# Nanobody substitutions against a Bacteroidota DUF1493 family protein

Target, possibly one domain of the protein: MEKEFNELKLFLSEFWSYNITKIKEEYSLDDLGMYGDDKRDFLKAFFEKFDIDSEDMNYEKFCEPEIFNPLSFIFKKMKNEKIKIPINHLVSVIKKRKWFDPT

Starting nanobody: QVQLQESGGGLVQPGGSLRLSCAASGDTDIINSIGWYRQSPGKQRELVATILLRRKPDHVYSVKGRFTISRENAKNAWYLQMNSLKPEDTGVYYCHALLLAGLESWGQGTQVTVSS

Structure prediction before any mutation:
């Protein structure tokens, strides 16, 4: 059982009202319902909590614009072109203590 | 599994008000958002209002100013308050849940008829 994954799950439960027993490593932040500013806020808090060097982070690759309207995404099934961030990638970032893009 | 049950539909005169309820049961802690949709005869289902539940305070989006979505005091139930109703508001109103991992659940719908 991976220590960093468990720590990340506890952090997620502090940030969002998640049932941590339902969180799987292959889920992306999008799968957890994070978009736009919520995703950006989570990532900033994540970098601070785990003392991550975020110099290489380009938020525009991953986070929808500030005025993102989830109605367009949910109702119209519009394709989301932002790169997804899986939970297991965040675990790897914790271990490295430095941001790198998921593949 | 999340189950949704709508209630509160019916016949109402133009200018009247109606409050729809949506109750969720089952694995409700995986609900990311609740929405109300409506379908008029011969038309596609359209979003009326939605409430995002991920962070406090809840984020509410409503297409029409006459309609307001709200949550019942930390319960797994939500309301659609419809004011100043017009005949064009006639249709079947559905509760929708967006769940963890992009899954969805729909209620069976409740009929709203606005007629003199």
């Amino acid at each position: 059982m991976e220590k960093e994954f468990n720590e990340l799950k506890l952090f997620l439960s502090e940030f969002w009202s998640y049932n941590i027993t339902k969180i799987k490593e292959e889920y992306s932040l999008d799968d957890l319902g994070m978009y736009g500013d919520d995703k950006r806020d989570f990532l900033k808090a994540f970098f601070e909590k785990f003392d991550i060097d975020s110099e290489d982070m380009n938020y525009e690759k991953f986070c929808e614009p500030e005025i993102f309207n989830p109605l367009s995404f949910i109702f119209k099934k519009m394709k989301n072109e932002k790169i997804k961030i899986p939970i297991n990638h965040l675990v790897s970032v914790i271990k490295k203590r430095k941001w790198f893009d998921p593949t | 599994q999340v189950q949704l049950q709508e209630s509160g539909g019916g016949l109402v005169q133009p200018g009247g008000s109606l409050r729809l309820s949506c109750a969720a049961s089952g694995d409700t802690d995986i609900i990311n958002s609740i929405g109300w949709y409506r379908q008029s005869p011969g038309k596609q289902r359209e979003l009326v209002a939605t409430i995002l539940l991920r962070r406090k305070p809840d984020h509410v989006y409503s297409v029409k100013g006459r309609f307001t979505i709200s949550r019942e005091n930390a319960k797994n139930a939500w309301y659609l308050q419809m004011n100043s109703l017009k005949p064009e508001d006639t249709g079947v109103y559905y509760c929708h849940a967006l769940l963890l991992a992009g899954l969805e659940s729909w209620g069976q719908g409740t009929q709203v008829t606005v007629s003199s």

The target's site combines aromatic residues (W16, Y18, Y27), acidic residues (D31, D38, D41), K22 and a loop bearing L71. Initially, binder D27 pairs with target K22, binder R55 with target D38 and D41, and binder L100 rests against target K22, Y27 and L32.

All structures and binding outcomes here are computed, with none measured in an assay. Numbering is sequential along each chain rather than by an antibody scheme. Each variant alters the incumbent, the best binder so far.

## R54H

The R54H variant's affinity is estimated to be close to the incumbent's. In CDR2, histidine keeps arginine's contact with target W16, adds Y18, and hydrogen-bonds to D38 and the S17 backbone. These additions bring no net gain, and R54 stays.

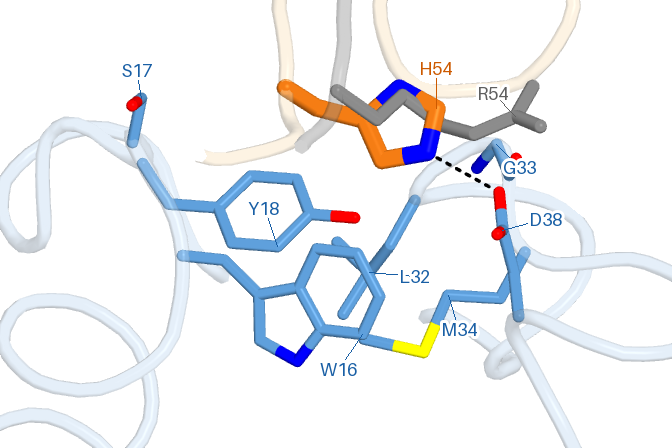
R54H near target W16, S17, Y18 and D38, with the old side chain gray, the new one orange and target residues blue. In every panel, a dashed line is a polar contact in that particular model; the text counts only contacts that most of the models share.

## D27V, D29S and N32S

This trio is predicted to reduce affinity and is dropped. The original CDR1 residues supply a salt bridge to target K22, a hydrogen bond to N19 and contact with G33. The variant has no reliable pose, so the cause is unresolved.

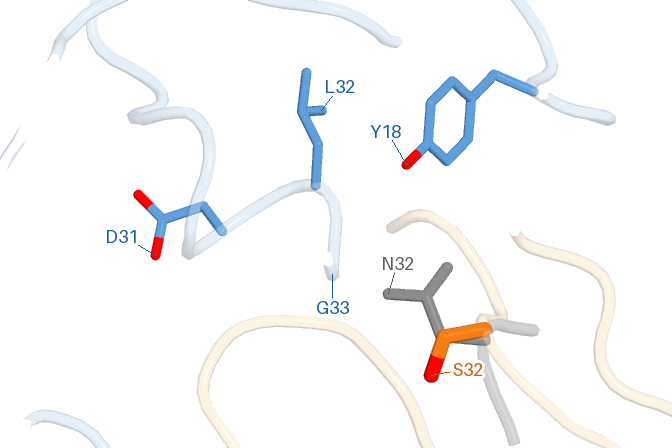
N32S beside target Y18, D31, L32 and G33.

## R54T

Computationally, the binder carrying R54T binds comparably to the incumbent. Threonine loses target W16 but forms a main-chain hydrogen bond with S17. Position 54 seems fairly tolerant, perhaps because that bond needs no particular side chain. R54 stays.

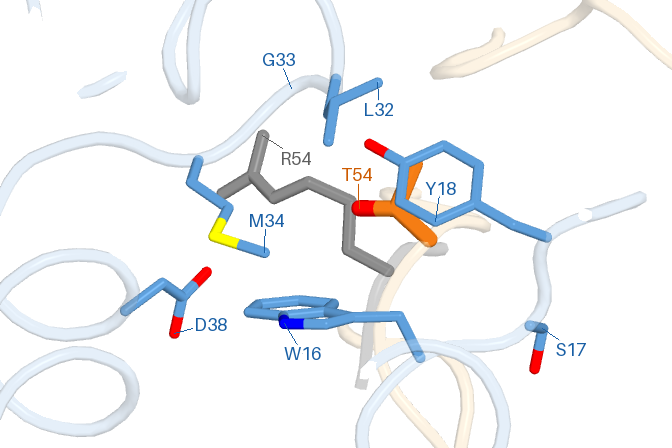
R54T near target W16, S17 and Y18.

## N32D, R54F and R55Y

This variant is modelled to engage the target less strongly than the incumbent and is discarded. Its placement is uncertain. Adding an acid and removing two arginines, including the partner of target D38 and D41, plausibly suits this acidic surface poorly.

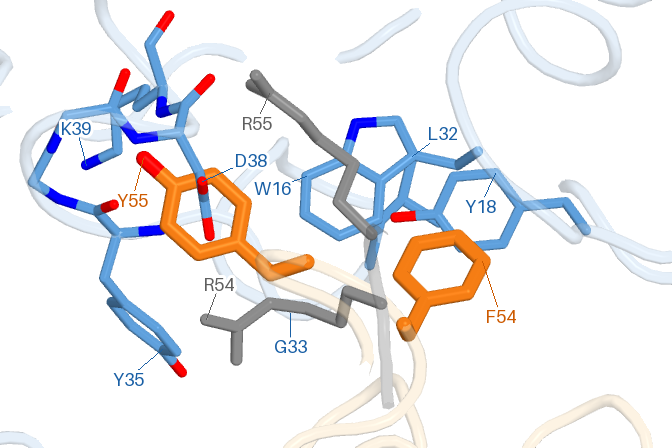
R54F and R55Y, laid onto the earlier design's pose, near target W16, Y18, D37 and D38.

## T50W

T50W is predicted to be a stronger binder and becomes the incumbent. The CDR2 threonine has no consistent partner, whereas tryptophan reaches target N69 and L71. Its broad ring probably fills unused space, although binder L47 and Y61 lose their contacts with that loop.

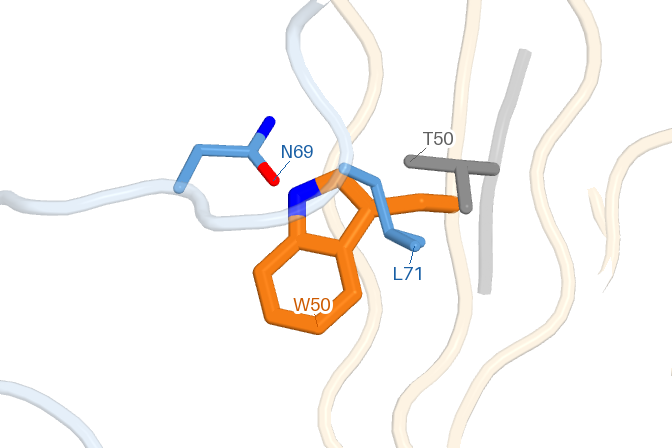
T50W beside target N69 and L71.

## G35D, L98I and G102A

This variant is computed to be a much weaker binder and is dropped. In the incumbent, binder G35 grazes target L71, L98 lies against it, and G102 skims target D31. Charge near that leucine could be costly, but without a trustworthy pose this is conjecture.

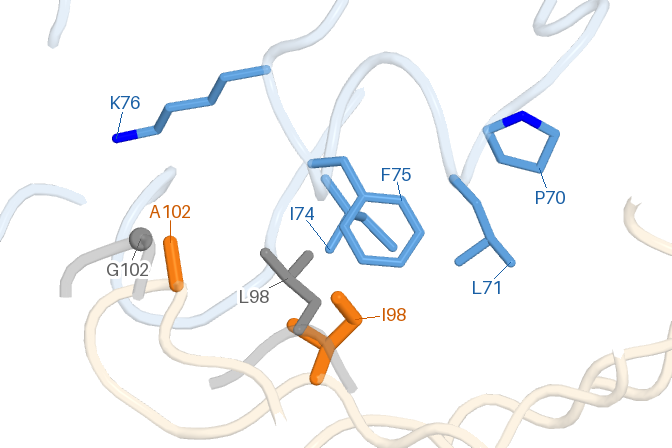
L98I and G102A, with target P70, L71, I74 and K76.

## R54K, A101L and L103R

The variant's affinity is estimated to be higher than the incumbent's, and all three substitutions carry forward. K54 retains target W16 and Y18 and lies closer against S17. In CDR3, L101 keeps alanine's Y27 contact and backbone bond to target D31, while also leaning against D31. Position 103 has no lasting contact either way. This comparison cannot apportion the credit.

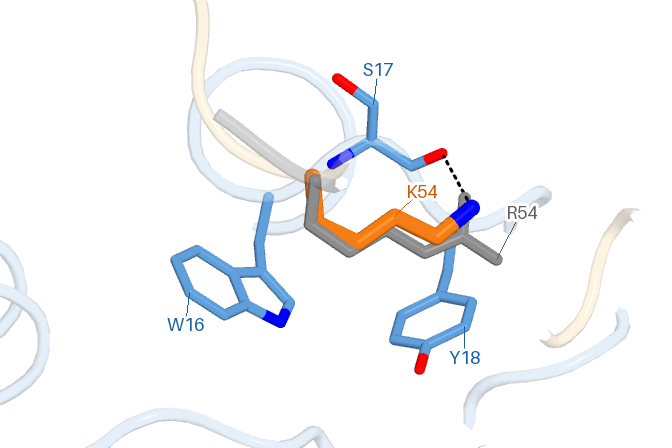
R54K beside target W16, S17 and Y18.

## L98D, L99I and L100V

These substitutions are predicted to reduce affinity sharply, so the leucines stay. Binder L98 and L99 only brush target Y35 and Y18, respectively, while L100 nestles among Y18, Y27 and L32. Shortening it or charging position 98 could hurt, but no dependable pose emerges.

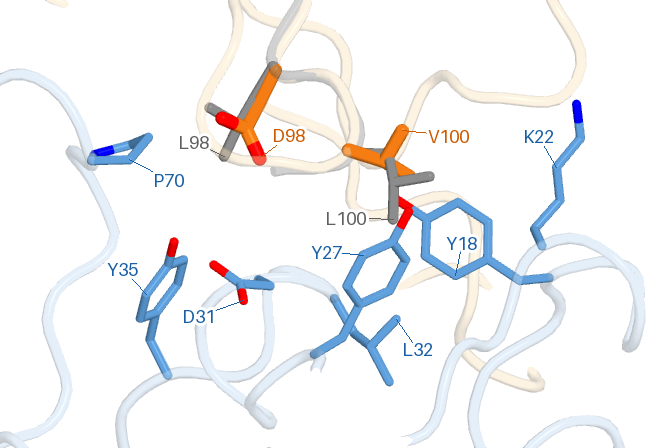
L100V and L98D, laid onto the earlier design's pose, near target Y18, Y27, L32 and Y35.

## E104M

Computationally, E104M binds unfavorably compared with the incumbent. Glutamate only grazes target L71, whereas methionine settles against L71 and I74, so added nonpolar contact does not explain the result. Losing negative charge near target K76 may matter. E104 stays.

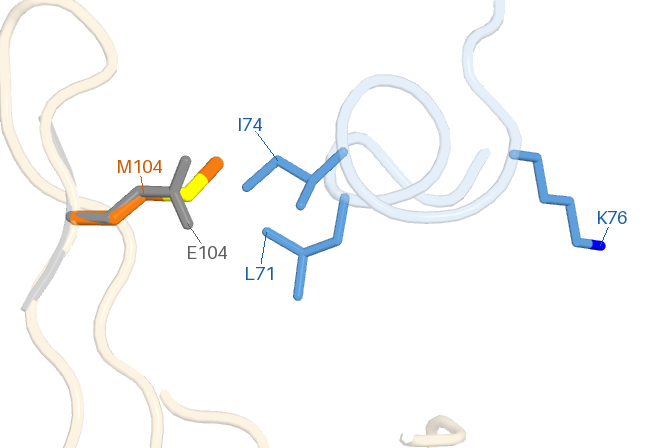
E104M near target L71, I74 and K76.

## D29E, I30V and L101V

This variant is expected to engage the target far less strongly and is discarded. E29 gains a salt bridge to target K22, V30 still touches K22, and V101 still meets Y27 and D31. Meanwhile, framework Y37, L47 and W106 lose hold of the target's L71 loop. The smaller valines may fit less snugly, though no substitution is isolated.

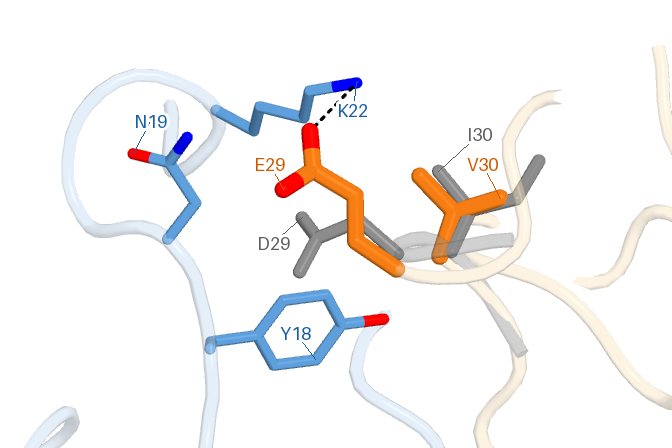
D29E and I30V near target Y18, N19 and K22.

## L98N

L98N is predicted to be a weaker binder, so L98 stays. A glancing contact with target Y35 gives way to one with P70, which explains little. A polar side chain here may support the CDR3 conformation less well.

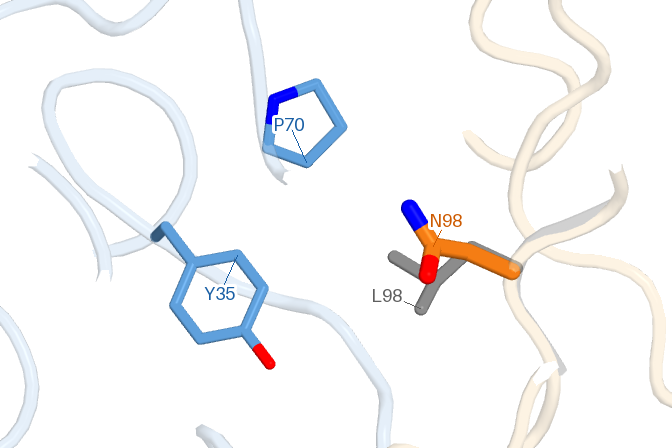
L98N near target Y35 and P70.

## K54R

K54R is computed to be a stronger binder and becomes the incumbent. Arginine keeps target W16 and Y18 and remains hydrogen-bonded to S17, though less closely seated against it. Binder N32 gains a hydrogen bond to target Y18, but other contacts lapse, leaving no clear explanation.

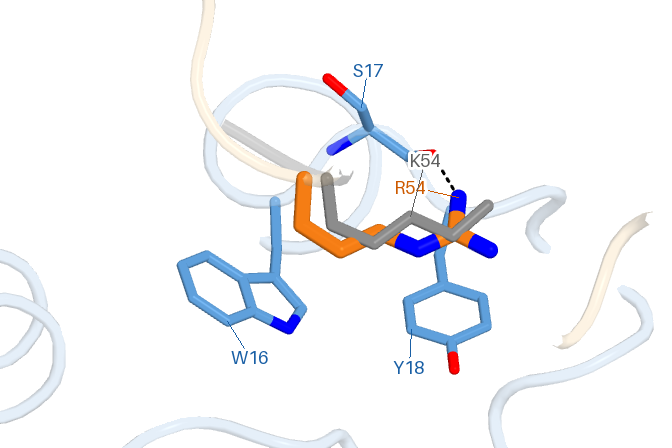
K54R beside target W16, S17 and Y18.

## R54K, D58N and G102E

This variant's affinity is estimated to exceed the incumbent's, and all three substitutions are kept. K54 again lies against target S17, and position 58 has no stable partner before or after. Where glycine skimmed target D31, E102 touches D30, hydrogen-bonds to Y35 and forms a salt bridge with K79, despite the like charges of D30 and D31 nearby.

Since arginine just outperformed lysine at 54, the gain presumably comes from the other substitutions. Contacts point toward E102, but D58N cannot be excluded.

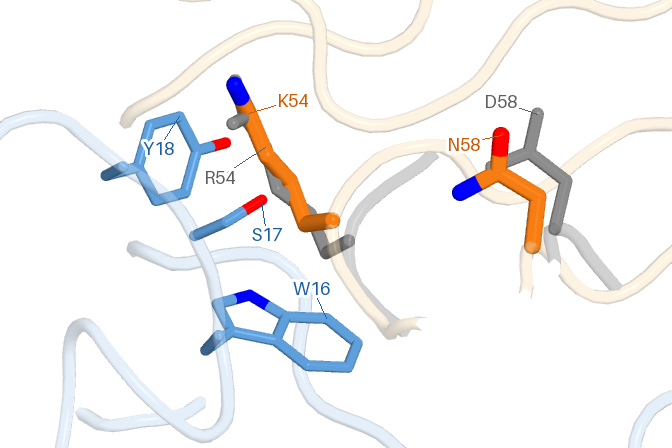
R54K and D58N, with target W16, S17 and Y18.

## R55Y

R55Y is predicted to reduce affinity greatly, so R55 stays. Tyrosine preserves contact with target F15 and W16 and touches D38, but forfeits the salt bridges to D38 and D41. Arginine probably suits this spot because its long chain meets the rings while its charged tip pairs with the acids.

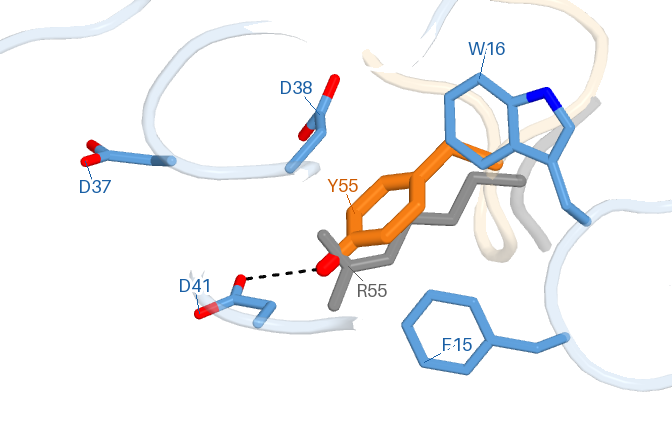
R55Y among target F15, W16, D37, D38 and D41.

## L101A

Computationally, L101A binds far less favorably than the incumbent. The backbone bond to target D31 survives, but the side chain no longer covers Y27 and D31. Leucine's bulk therefore appears valuable, and it stays.

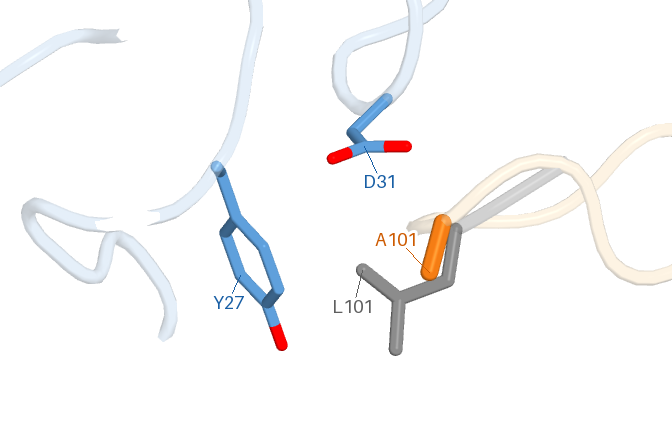
L101A beside target Y27 and D31.

## I30W

I30W is modelled to engage the target much less strongly and is dropped. Tryptophan still touches target K22, but binder D27 loses its salt bridge there and binder L100 loses target Y27. The large ring probably displaces its neighbors.

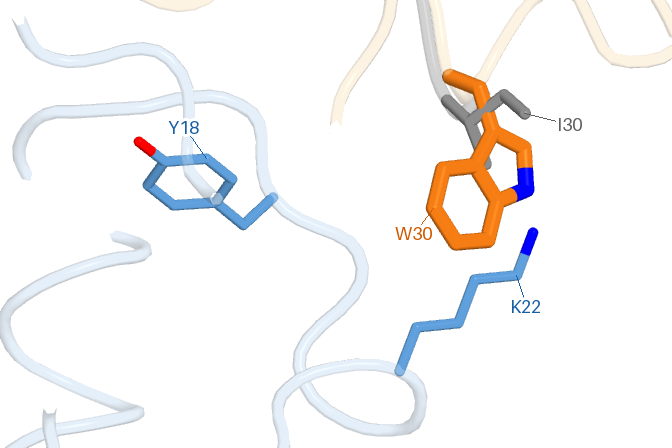
I30W near target Y18 and K22.

## The resulting design

The best design overall carries T50W, R54K, D58N, A101L, G102E and L103R. It is predicted to bind far better than the start, with a confidently modelled interface.

Final sequence: QVQLQESGGGLVQPGGSLRLSCAASGDTDIINSIGWYRQSPGKQRELVAWILLKRKPNHVYSVKGRFTISRENAKNAWYLQMNSLKPEDTGVYYCHALLLLERESWGQGTQVTVSS

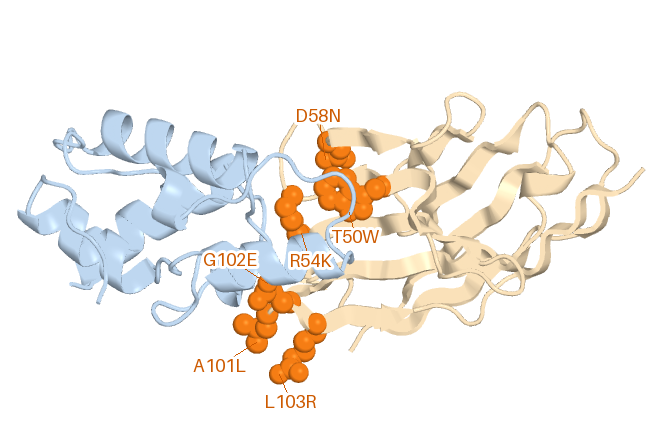
The final complex, with the target pale blue, the binder pale orange and side chains that differ from the start as orange spheres.

## What this target wants

The predictions most clearly favor arginine at binder position 55, facing target W16, D38 and D41, and leucine at 101, covering target Y27 and D31. Around target K22 they favor a medium-sized nonpolar side chain at 30, with D27 supplying the salt bridge. Binder L100 against target Y18, Y27 and L32, and acids at 102 and 104 facing target K79 and K76, also fit, though the evidence is less direct.

Tryptophan is favored at binder position 50, although its target contacts do not persist in the final model. Position 54 accepts several side chains alongside target S17, with arginine ahead of lysine when compared alone.

The predictions argue against removing the charge at 55 or 104, shrinking 101, putting a bulky ring at 30, or making 98 polar.